Side-chain changes in a nanobody designed against a DUF5666 domain-containing protein

The target was a DUF5666 domain-containing protein from unclassified Candidatus Omnitrophota, possibly represented here by a single domain. The site lay mostly on its strands, where hydrophobic side chains sat among polar and charged ones, and extended into nearby loops.

Target sequence: MERISNVSVLGVDLTQSKLTVWRKKHDSGRIIDVLTTFFVVKNTQIKDMHSNTLYLTSIKPKDRVTVDFVKEKDGRFIASNVVMVAKLHGRR

Starting nanobody (VHH) sequence: QVQLVESGGGLVQAGGSLRLSCAASGFTSPIFLFAWYRQAPGKEREWVAAITIQWNSTKYADSVKGRFTISRDNAKNTVYLQMNSLKPEDTAVYYCYVDSRREYWGQGTQVTVSA

A model of the two together, with the target as the first chain:
């Protein structure tokens, strides 16, 4: 199981249960921008920093999340845990 | 079936502009996100810009922020990349990317920026 910490949400796809984040990655002495899409499945846990249950609908663009995931043989990244660590866009 | 048709690439002098287009057709599921990626010779493919359909939210790689603009025309299922103030380091094959039921890639269009 792998983890990507404190990354910015680009968006969610509620129809197909996906979460896309972007992050900076160190690559051979330089920093590049990377998009990563996670599939949210039946047993994916979504929560806040206080362990309150959240839902994929709770996650909005520019929120920050930490994602625990596994890479499947077919190349998909499957989320096990998604933790909302900050709401950066001023929702009211 | 699903088709992504890229156009607008070419040769341009530094400081010039190009507008890339990607027409998407044949999708049976809603498109979630459009993006542009690029790959320079000998380098890994890198993300350039993205736009989400539901929120119309855009995001840019730092290397293009302020110079490139991603936009879309929902009626035509088309995404654009307006590239201004082009630099030789922007030289690459640019790929259209669509995230729908699965990810789809275009065949790429070459952009060459001469000094």
């Amino acid at each position: 199981m792998e983890r990507i910490s404190n990354v910015s949400v680009l968006g969610v796809d509620l129809t197909q249960s996906k979460l896309t984040v972007w992050r900076k990655k160190h690559d051979s002495g330089r920093i590049i921008d990377v998009l990563t899409t996670f599939f949210v499945v039946k047993n994916t846990q979504i929560k806040d920093m206080h362990s309150n249950t959240l839902y994929l609908t709770s996650i909005k663009p520019k929120d920050r999340v930490t994602v625990d995931f596994v890479k499947e043989k077919d190349g998909r990244f499957i989320a096990s845990n998604v933790v909302m660590v900050a709401k950066l866009h001023g929702r009211r | 079936q699903v088709q992504l048709v890229e156009s607008g690439g070419g040769l341009v002098q530094a400081g010039g502009s190009l507008r890339l287009s990607c027409a998407a057709s044949g999708f049976t599921s809603p498109i979630f996100l459009f993006a542009w990626y690029r790959q320079a010779p000998g380098k890994e493919r890198e993300w350039v810009a993205a736009i989400t359909i539901q929120w119309n939210s855009t995001k840019y790689a730092d290397s293009v922020k302020g110079r490139f603009t991603i936009s879309r025309d929902n009626a035509k299922n088309t995404v654009y990349l307006q590239m201004n103030s082009l630099k030789p380091e922007d030289t690459a094959v640019y790929y259209c990317y669509v995230d729908s039921r699965r990810e789809y890639w275009g065949q790429g269009t070459q952009v060459t920026v001469s000094a």

Residues are numbered sequentially along each chain, not by an antibody scheme. All structures were predicted, and every outcome reflects a computed assessment of the interface rather than a measurement.

In the starting binder, Phe32 of CDR1 lay against target Gly11, Val12 and Asp13, while CDR2 covered target Leu10, Val12, Trp22 and Pro61. CDR3 met target Gln16 and Lys18, and the framework reached target Lys24, Asp33 and Leu35. Each trial changed the best binder so far, called the parent, and was compared with it.

Trial 1 put threonine in place of Leu33 in CDR1 and valine in place of Trp55 in CDR2, and ranked worse. In the parent, Leu33 grazed target Leu10 and Thr20, and Trp55 rested on target Val12 and Pro61. The variant could not be placed reliably on the target. Valine may have been too small to replace the indole ring, although the changes were not separated.

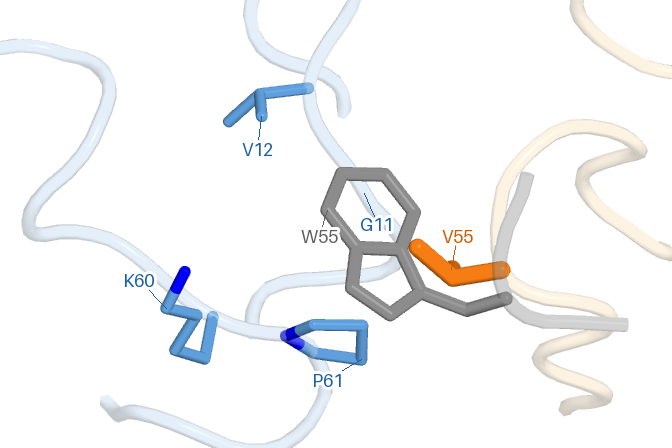
Valine in place of Trp55 near target Gly11, Val12, Lys60 and Pro61, with the old side chain gray, the new one orange and target residues blue. Dashes in these pictures mark polar contacts in a single prediction; some don't hold up in repeat predictions, and the text doesn't count them.

In trial 2, glycine in place of Leu33 and aspartate in place of Thr52 in CDR2 were computed to be unfavorable. Thr52 had lain against target Leu10, and no dependable arrangement emerged for the variant. A charge beside that leucine would be costly to bury, and glycine may have loosened CDR1.

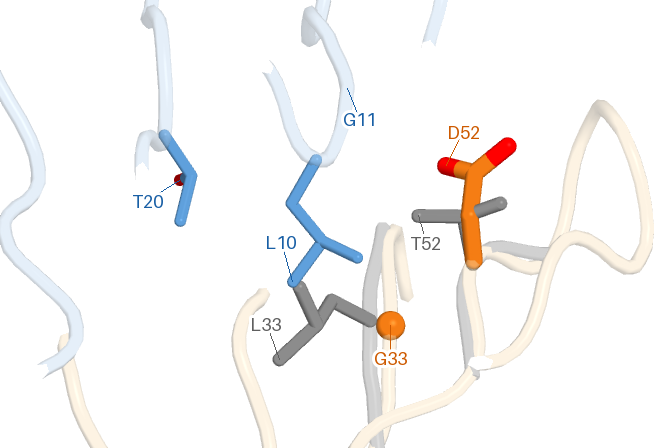
Aspartate in place of Thr52 and glycine in place of Leu33, laid onto the parent's pose beside target Leu10, Gly11 and Thr20.

Trial 3, with phenylalanine in place of Ser57 in CDR2 and tyrosine in place of Arg101 in CDR3, ranked about the same and was not kept. Phe57 retained serine's contact with target Pro61 and added target Leu10 and Lys62, and binder Lys59 also reached that leucine. Tyr101 only brushed target Gln16 and Lys18, whereas arginine had packed against the glutamine, and binder Ser100 lost its backbone hydrogen bond to target Lys18. Gains and losses may have cancelled.

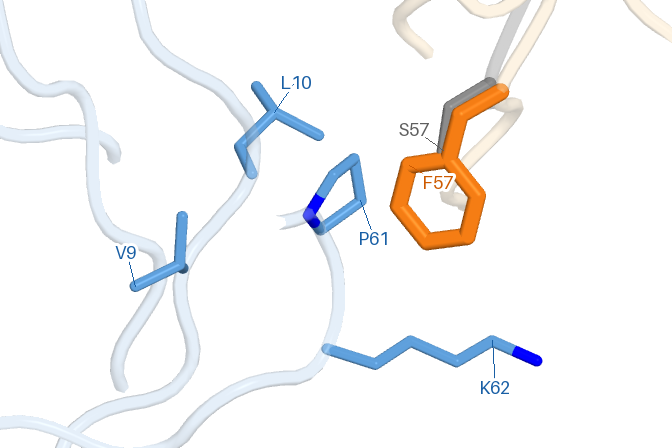
Phenylalanine in place of Ser57, with target Val9, Leu10, Pro61 and Lys62.

In trial 4, isoleucine in place of Ser57 and lysine in place of Arg101 were predicted to stabilize the complex, and both were carried forward. Ile57 still met target Pro61, plausibly giving its nonpolar ring a better partner than serine. Lys101 made only marginal contact with target Gln16 and Lys18, and binder Ser100 lost its backbone hydrogen bond to that glutamine. The contacts alone did not explain the gain.

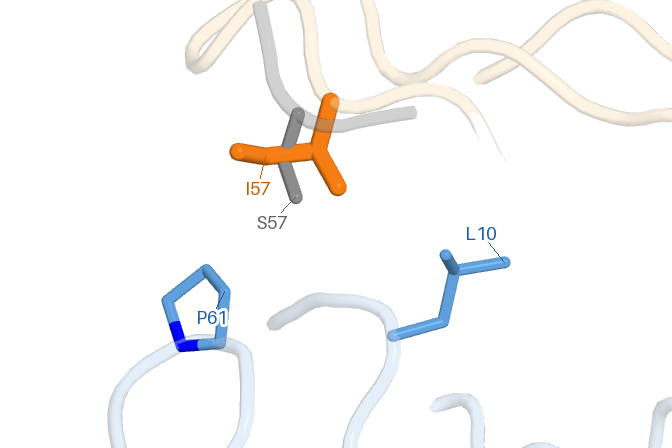
Isoleucine in place of Ser57, with target Leu10 and Pro61.

Trial 5 combined threonine in place of Leu33 with tryptophan in place of Thr52, and ranked far worse. The parent's Leu33 lightly touched target Thr20 and its Thr52 sat against target Leu10, but the variant's position was uncertain. A space suited to threonine may have had no room for an indole.

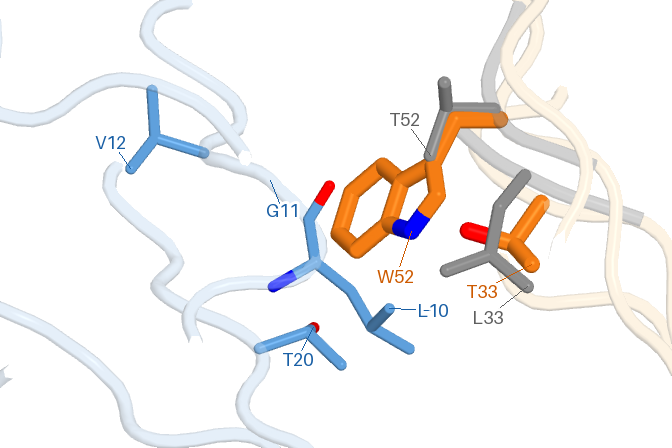
Tryptophan in place of Thr52 and threonine in place of Leu33, with target Leu10, Gly11, Val12 and Thr20.

Trial 6 introduced tyrosine in place of Ser29 in CDR1 and glycine in place of Asp99 in CDR3, and was predicted to destabilize the complex. Ser29 had no consistent target contact, whereas Asp99 formed a salt bridge with target Lys18. No reliable complex was obtained. Removal of the charge pair was a likely cause, though the added tyrosine could have contributed.

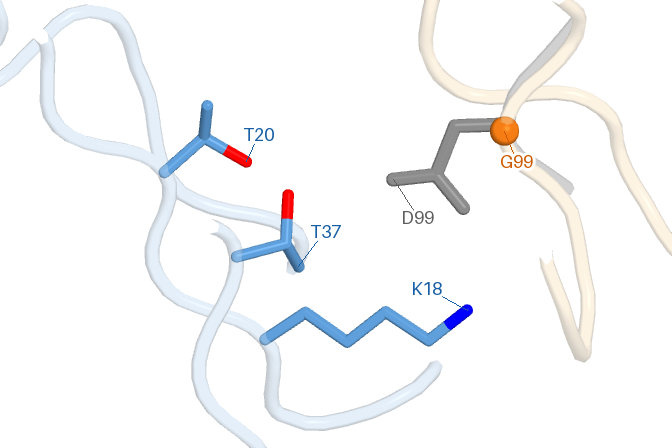
Glycine in place of Asp99, with target Lys18, Thr20 and Thr37.

In trial 7, serine in place of Pro30 and histidine in place of Phe32, both in CDR1, ranked better and gave the new parent. Proline had made no lasting contact, but Ser30 formed hydrogen bonds with target Gln16, including through the backbone. His32 kept target Val12 and Asp13, exchanged target Gly11 for Lys18, and hydrogen-bonded to target Thr20. Binder Leu33 also settled against that threonine, and binder Lys101 gained a backbone hydrogen bond to target Gln16. Supplying partners for these polar target residues probably helped.

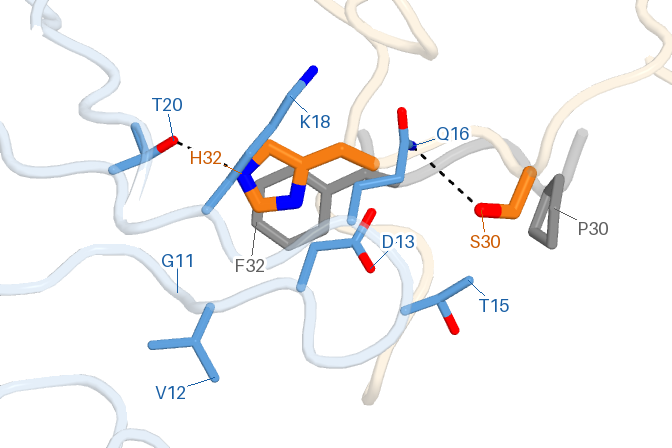
Histidine in place of Phe32 and serine in place of Pro30, with target Val12, Asp13, Gln16, Lys18 and Thr20.

Trial 8 put tyrosine in place of His32 and valine in place of Thr52; the pair was computed to be favorable and was retained. Tyr32 lay across target Gly11, Val12, Asp13 and Thr20, keeping the hydrogen bond to that threonine and adding one to the glycine's backbone. Val52 met target Leu10 as threonine had, with a methyl group replacing the hydroxyl, and binder Trp55 gained target Gly11. These matches apparently outweighed the loss of binder Ser30's bonds to target Gln16 and binder Leu33's packing against target Thr20.

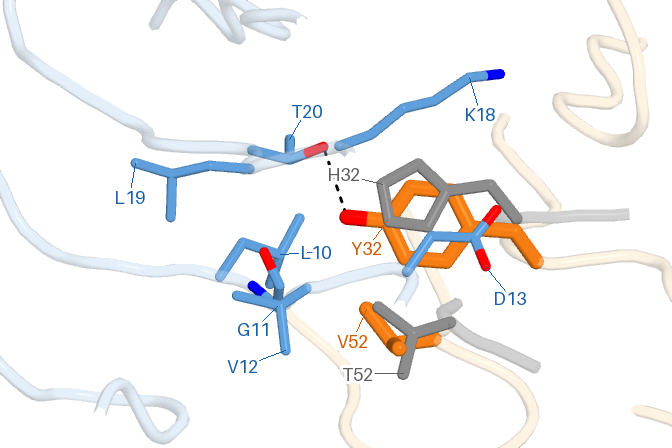
Tyrosine in place of His32 and valine in place of Thr52, with target Leu10, Gly11, Val12, Asp13, Lys18 and Thr20.

In trial 9, valine in place of Ile53 and lysine in place of Gln54, both in CDR2, ranked better and were carried forward. Neither residue at position 53 touched the target consistently. Position 54 merely traded a glancing contact with target Val12 for one with target Leu14, so the contacts left this gain unexplained.

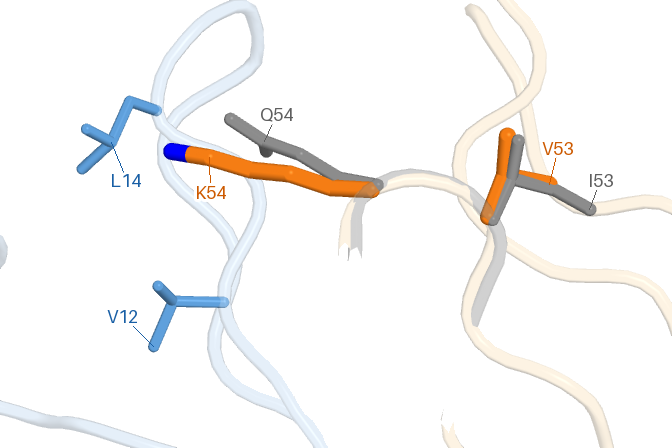
Lysine in place of Gln54 and valine in place of Ile53, with target Val12 and Leu14.

Trial 10, with proline in place of Ser30 and isoleucine in place of Arg102 in CDR3, was computed to be about neutral, and the parent stood. Position 30 had no steady contact either way, and position 102 only skimmed target Lys18. Binder Glu46 gained a salt bridge with target Arg30, and binder Lys101 gained packing with target Gln16 and a backbone hydrogen bond to target Lys18, without net benefit. Ser30 thus seemed dispensable in this parent.

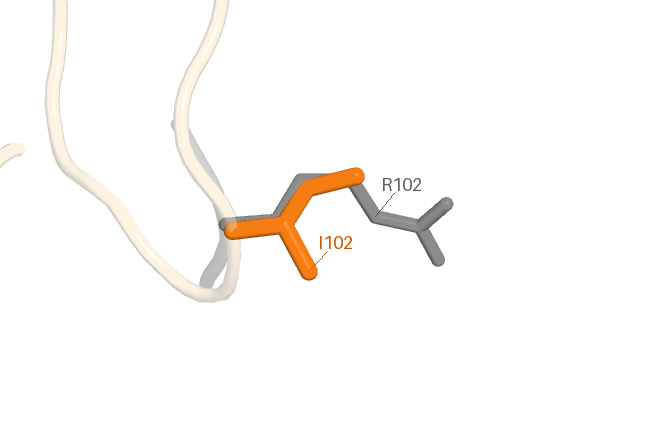
Isoleucine in place of Arg102, with no target residue close enough to be drawn.

In trial 11, glycine in place of Tyr32 and isoleucine in place of Arg102 were predicted to destabilize the complex greatly. Glycine removed the ring and hydroxyl that had engaged the target from Gly11 across to Thr20, and the binder found no well-defined position. Because Ile102 had been tolerated in trial 10, loss of the tyrosine was the likelier cause.

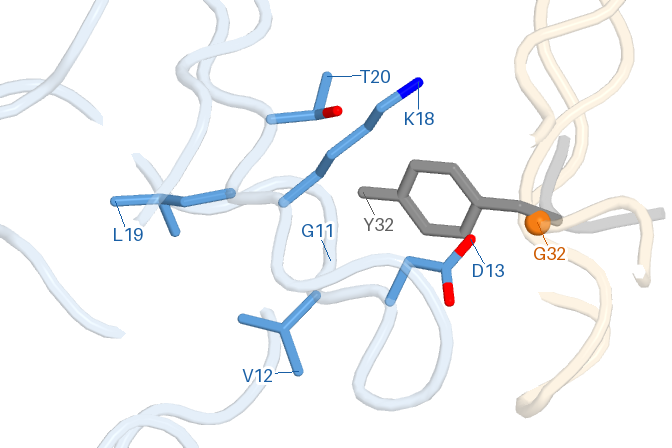
Glycine in place of Tyr32, with target Gly11, Val12, Asp13, Lys18 and Thr20.

Trial 12 placed serine in place of Tyr32 and alanine in place of Val52, and ranked far worse. The resulting complex was too uncertain to read. Serine kept a hydroxyl but presumably could not carry it as far as target Gly11 and Thr20, while alanine offered less surface to target Leu10.

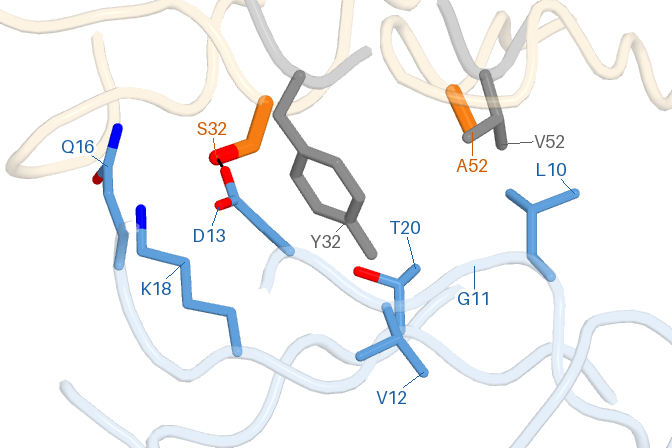
Serine in place of Tyr32 and alanine in place of Val52, with target Leu10, Gly11, Val12, Asp13, Lys18 and Thr20.

In trial 13, valine in place of Leu33 and leucine in place of Trp55 were computed to be strongly unfavorable. Val33 gave up the faint contacts with target Leu10 and Thr20. Leu55 held target Pro61 but lost target Gly11 and Val12, and binder Tyr32 no longer packed against that glycine. In the framework, Lys43 met target Arg30, and Glu44 paired with target Lys25 while approaching the like-charged target Asp27. This pattern suggested a shift of the binder as its hydrophobic cover shrank.

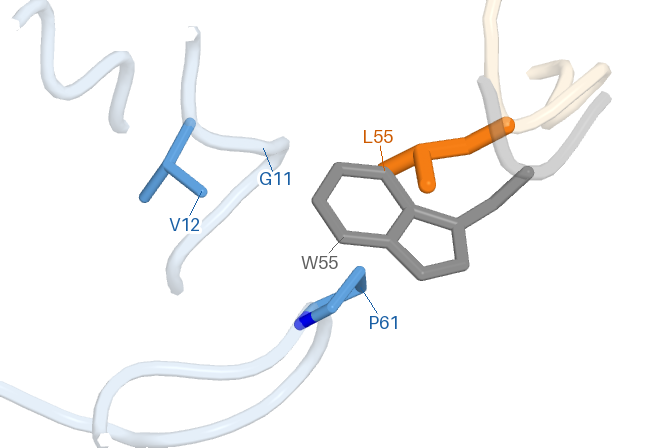
Leucine in place of Trp55, with target Gly11, Val12 and Pro61.

Trial 14 paired isoleucine in place of Ala50 in CDR2 with glutamate in place of Asp99, and ranked far worse. Ala50 had just reached target Leu10 and Leu35, and Asp99 had paired with target Lys18. With no trustworthy placement of the variant, either crowding at position 50 or an overlong acid at position 99 remained plausible.

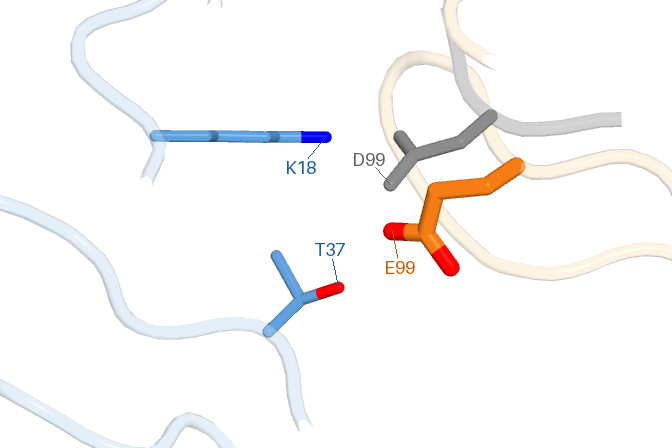
Glutamate in place of Asp99, with target Lys18 and Thr37.

For trial 15, glycine in place of Leu33 and leucine in place of Ala50 were predicted to destabilize the complex severely. Both parent residues had bordered target Leu10, and the variant's contacts could not be established. Their light contacts may have concealed a tight fit, in which bulk added at one position could not make up for bulk removed at the other.

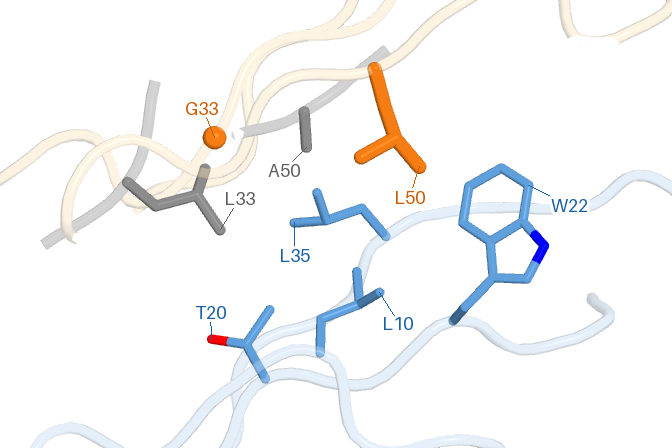
Leucine in place of Ala50 and glycine in place of Leu33, with target Leu10, Thr20, Trp22 and Leu35.

In trial 16, valine in place of Tyr32 and glutamate in place of Asp99 ranked far worse. No clear binding mode emerged. Valine's side chain could not reproduce tyrosine's hydrogen bonds to target Gly11 and Thr20, and glutamate, despite keeping the charge, may have distorted the salt bridge with target Lys18.

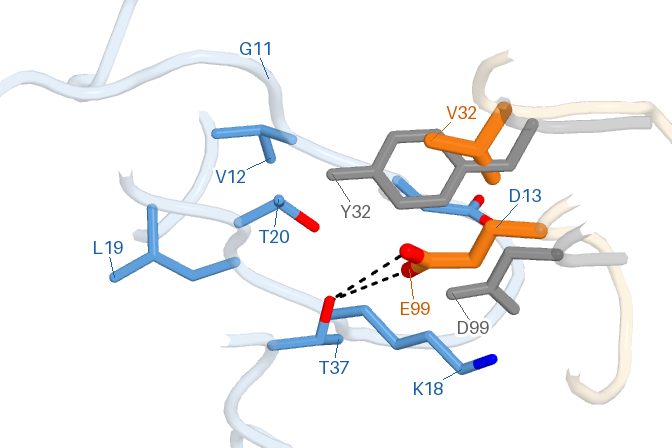
Valine in place of Tyr32 and glutamate in place of Asp99, with target Gly11, Val12, Asp13, Lys18, Thr20 and Thr37.

Trial 17, with leucine in place of Tyr32 and glutamine in place of Lys54, was computed to be highly unfavorable. The variant's orientation was unresolved. Lys54 had only grazed target Leu14, and earlier parents had carried glutamine there, so the larger cost probably came from losing tyrosine's flat ring and hydrogen bonds.

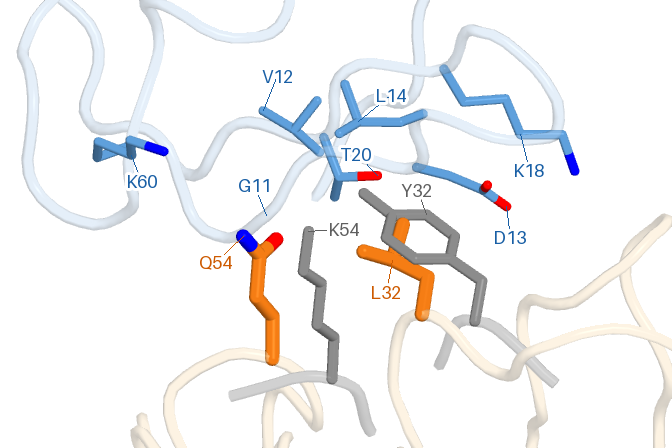
Leucine in place of Tyr32 and glutamine in place of Lys54, with target Gly11, Val12, Asp13, Leu14, Lys18 and Thr20.

In trial 18, phenylalanine in place of Leu33 and threonine in place of Asp99 ranked far worse. The binder could not be positioned with confidence. Threonine lacked the charge to pair with target Lys18, and phenylalanine may have crowded the space beside target Leu10 and Thr20.

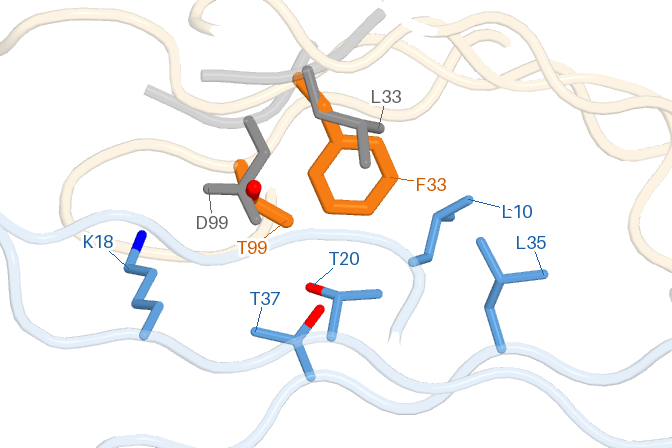
Phenylalanine in place of Leu33 and threonine in place of Asp99, with target Leu10, Lys18, Thr20, Leu35 and Thr37.

Trial 19 put threonine in place of Val52 and arginine in place of Lys101, restoring the starting residues, and was predicted to destabilize the complex greatly. Thr52 still met target Leu10, and Arg101 packed against target Gln16, which lysine had only brushed. However, binder Tyr32 lost its packing with target Lys18, as did binder Lys59 with target Leu10. A hydroxyl beside that leucine may have been a poorer match, but these modest differences did not fully explain so large a loss.

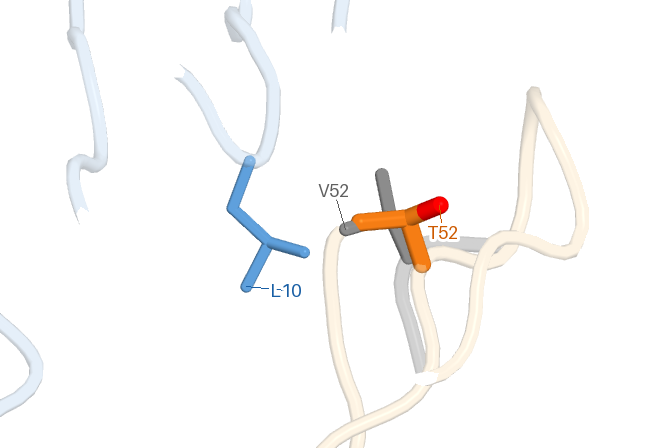
Threonine in place of Val52, with target Leu10.

The best design overall came from trial 9. It ranked far better than the start, had a confidently predicted interface, and carried the new residues Ser30, Tyr32, Val52, Val53, Lys54, Ile57 and Lys101.

Final sequence: QVQLVESGGGLVQAGGSLRLSCAASGFTSSIYLFAWYRQAPGKEREWVAAIVVKWNITKYADSVKGRFTISRDNAKNTVYLQMNSLKPEDTAVYYCYVDSKREYWGQGTQVTVSA

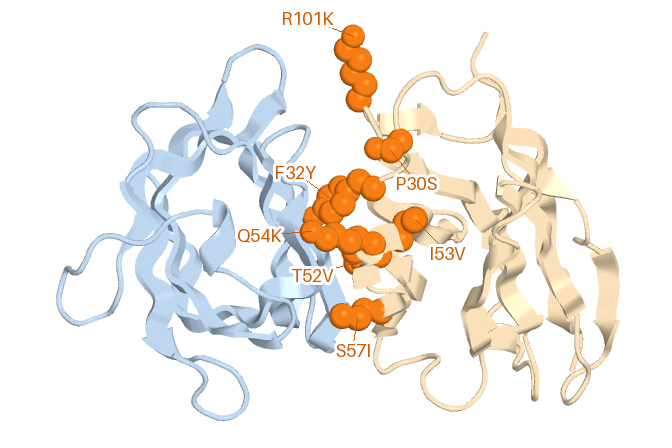
The whole final complex, with the target pale blue, the binder pale orange and side chains that differ from the start as orange spheres.

Because changes came in pairs, preferences at single positions remained inferences. The predictions favored an aromatic ring able to hydrogen-bond at binder position 32, best supplied by tyrosine, which covered target Gly11, Val12, Asp13, Lys18 and Thr20. They also favored a hydrophobic CDR2 face, with compact Val52 on target Leu10, broad Trp55 over target Gly11, Val12 and Pro61, and Ile57 on that proline. In CDR3, the favored design used Asp99 and a backbone hydrogen bond from Ser100 to engage target Lys18, with lysine rather than arginine at position 101. Binder Trp47, Lys59, Ala61 and Asp62 completed the modelled interface over target Leu10, Trp22, Lys24, Asp33 and Leu35, but were never varied.

The predictions disfavored binders with a small or aliphatic residue at position 32, a smaller side chain at 55, added bulk at 50, or a charged, very large or very small residue at 52. Every variant that replaced binder Leu33 or Asp99 also ranked worse, even when the leucine's hydrophobic character or the aspartate's charge was preserved.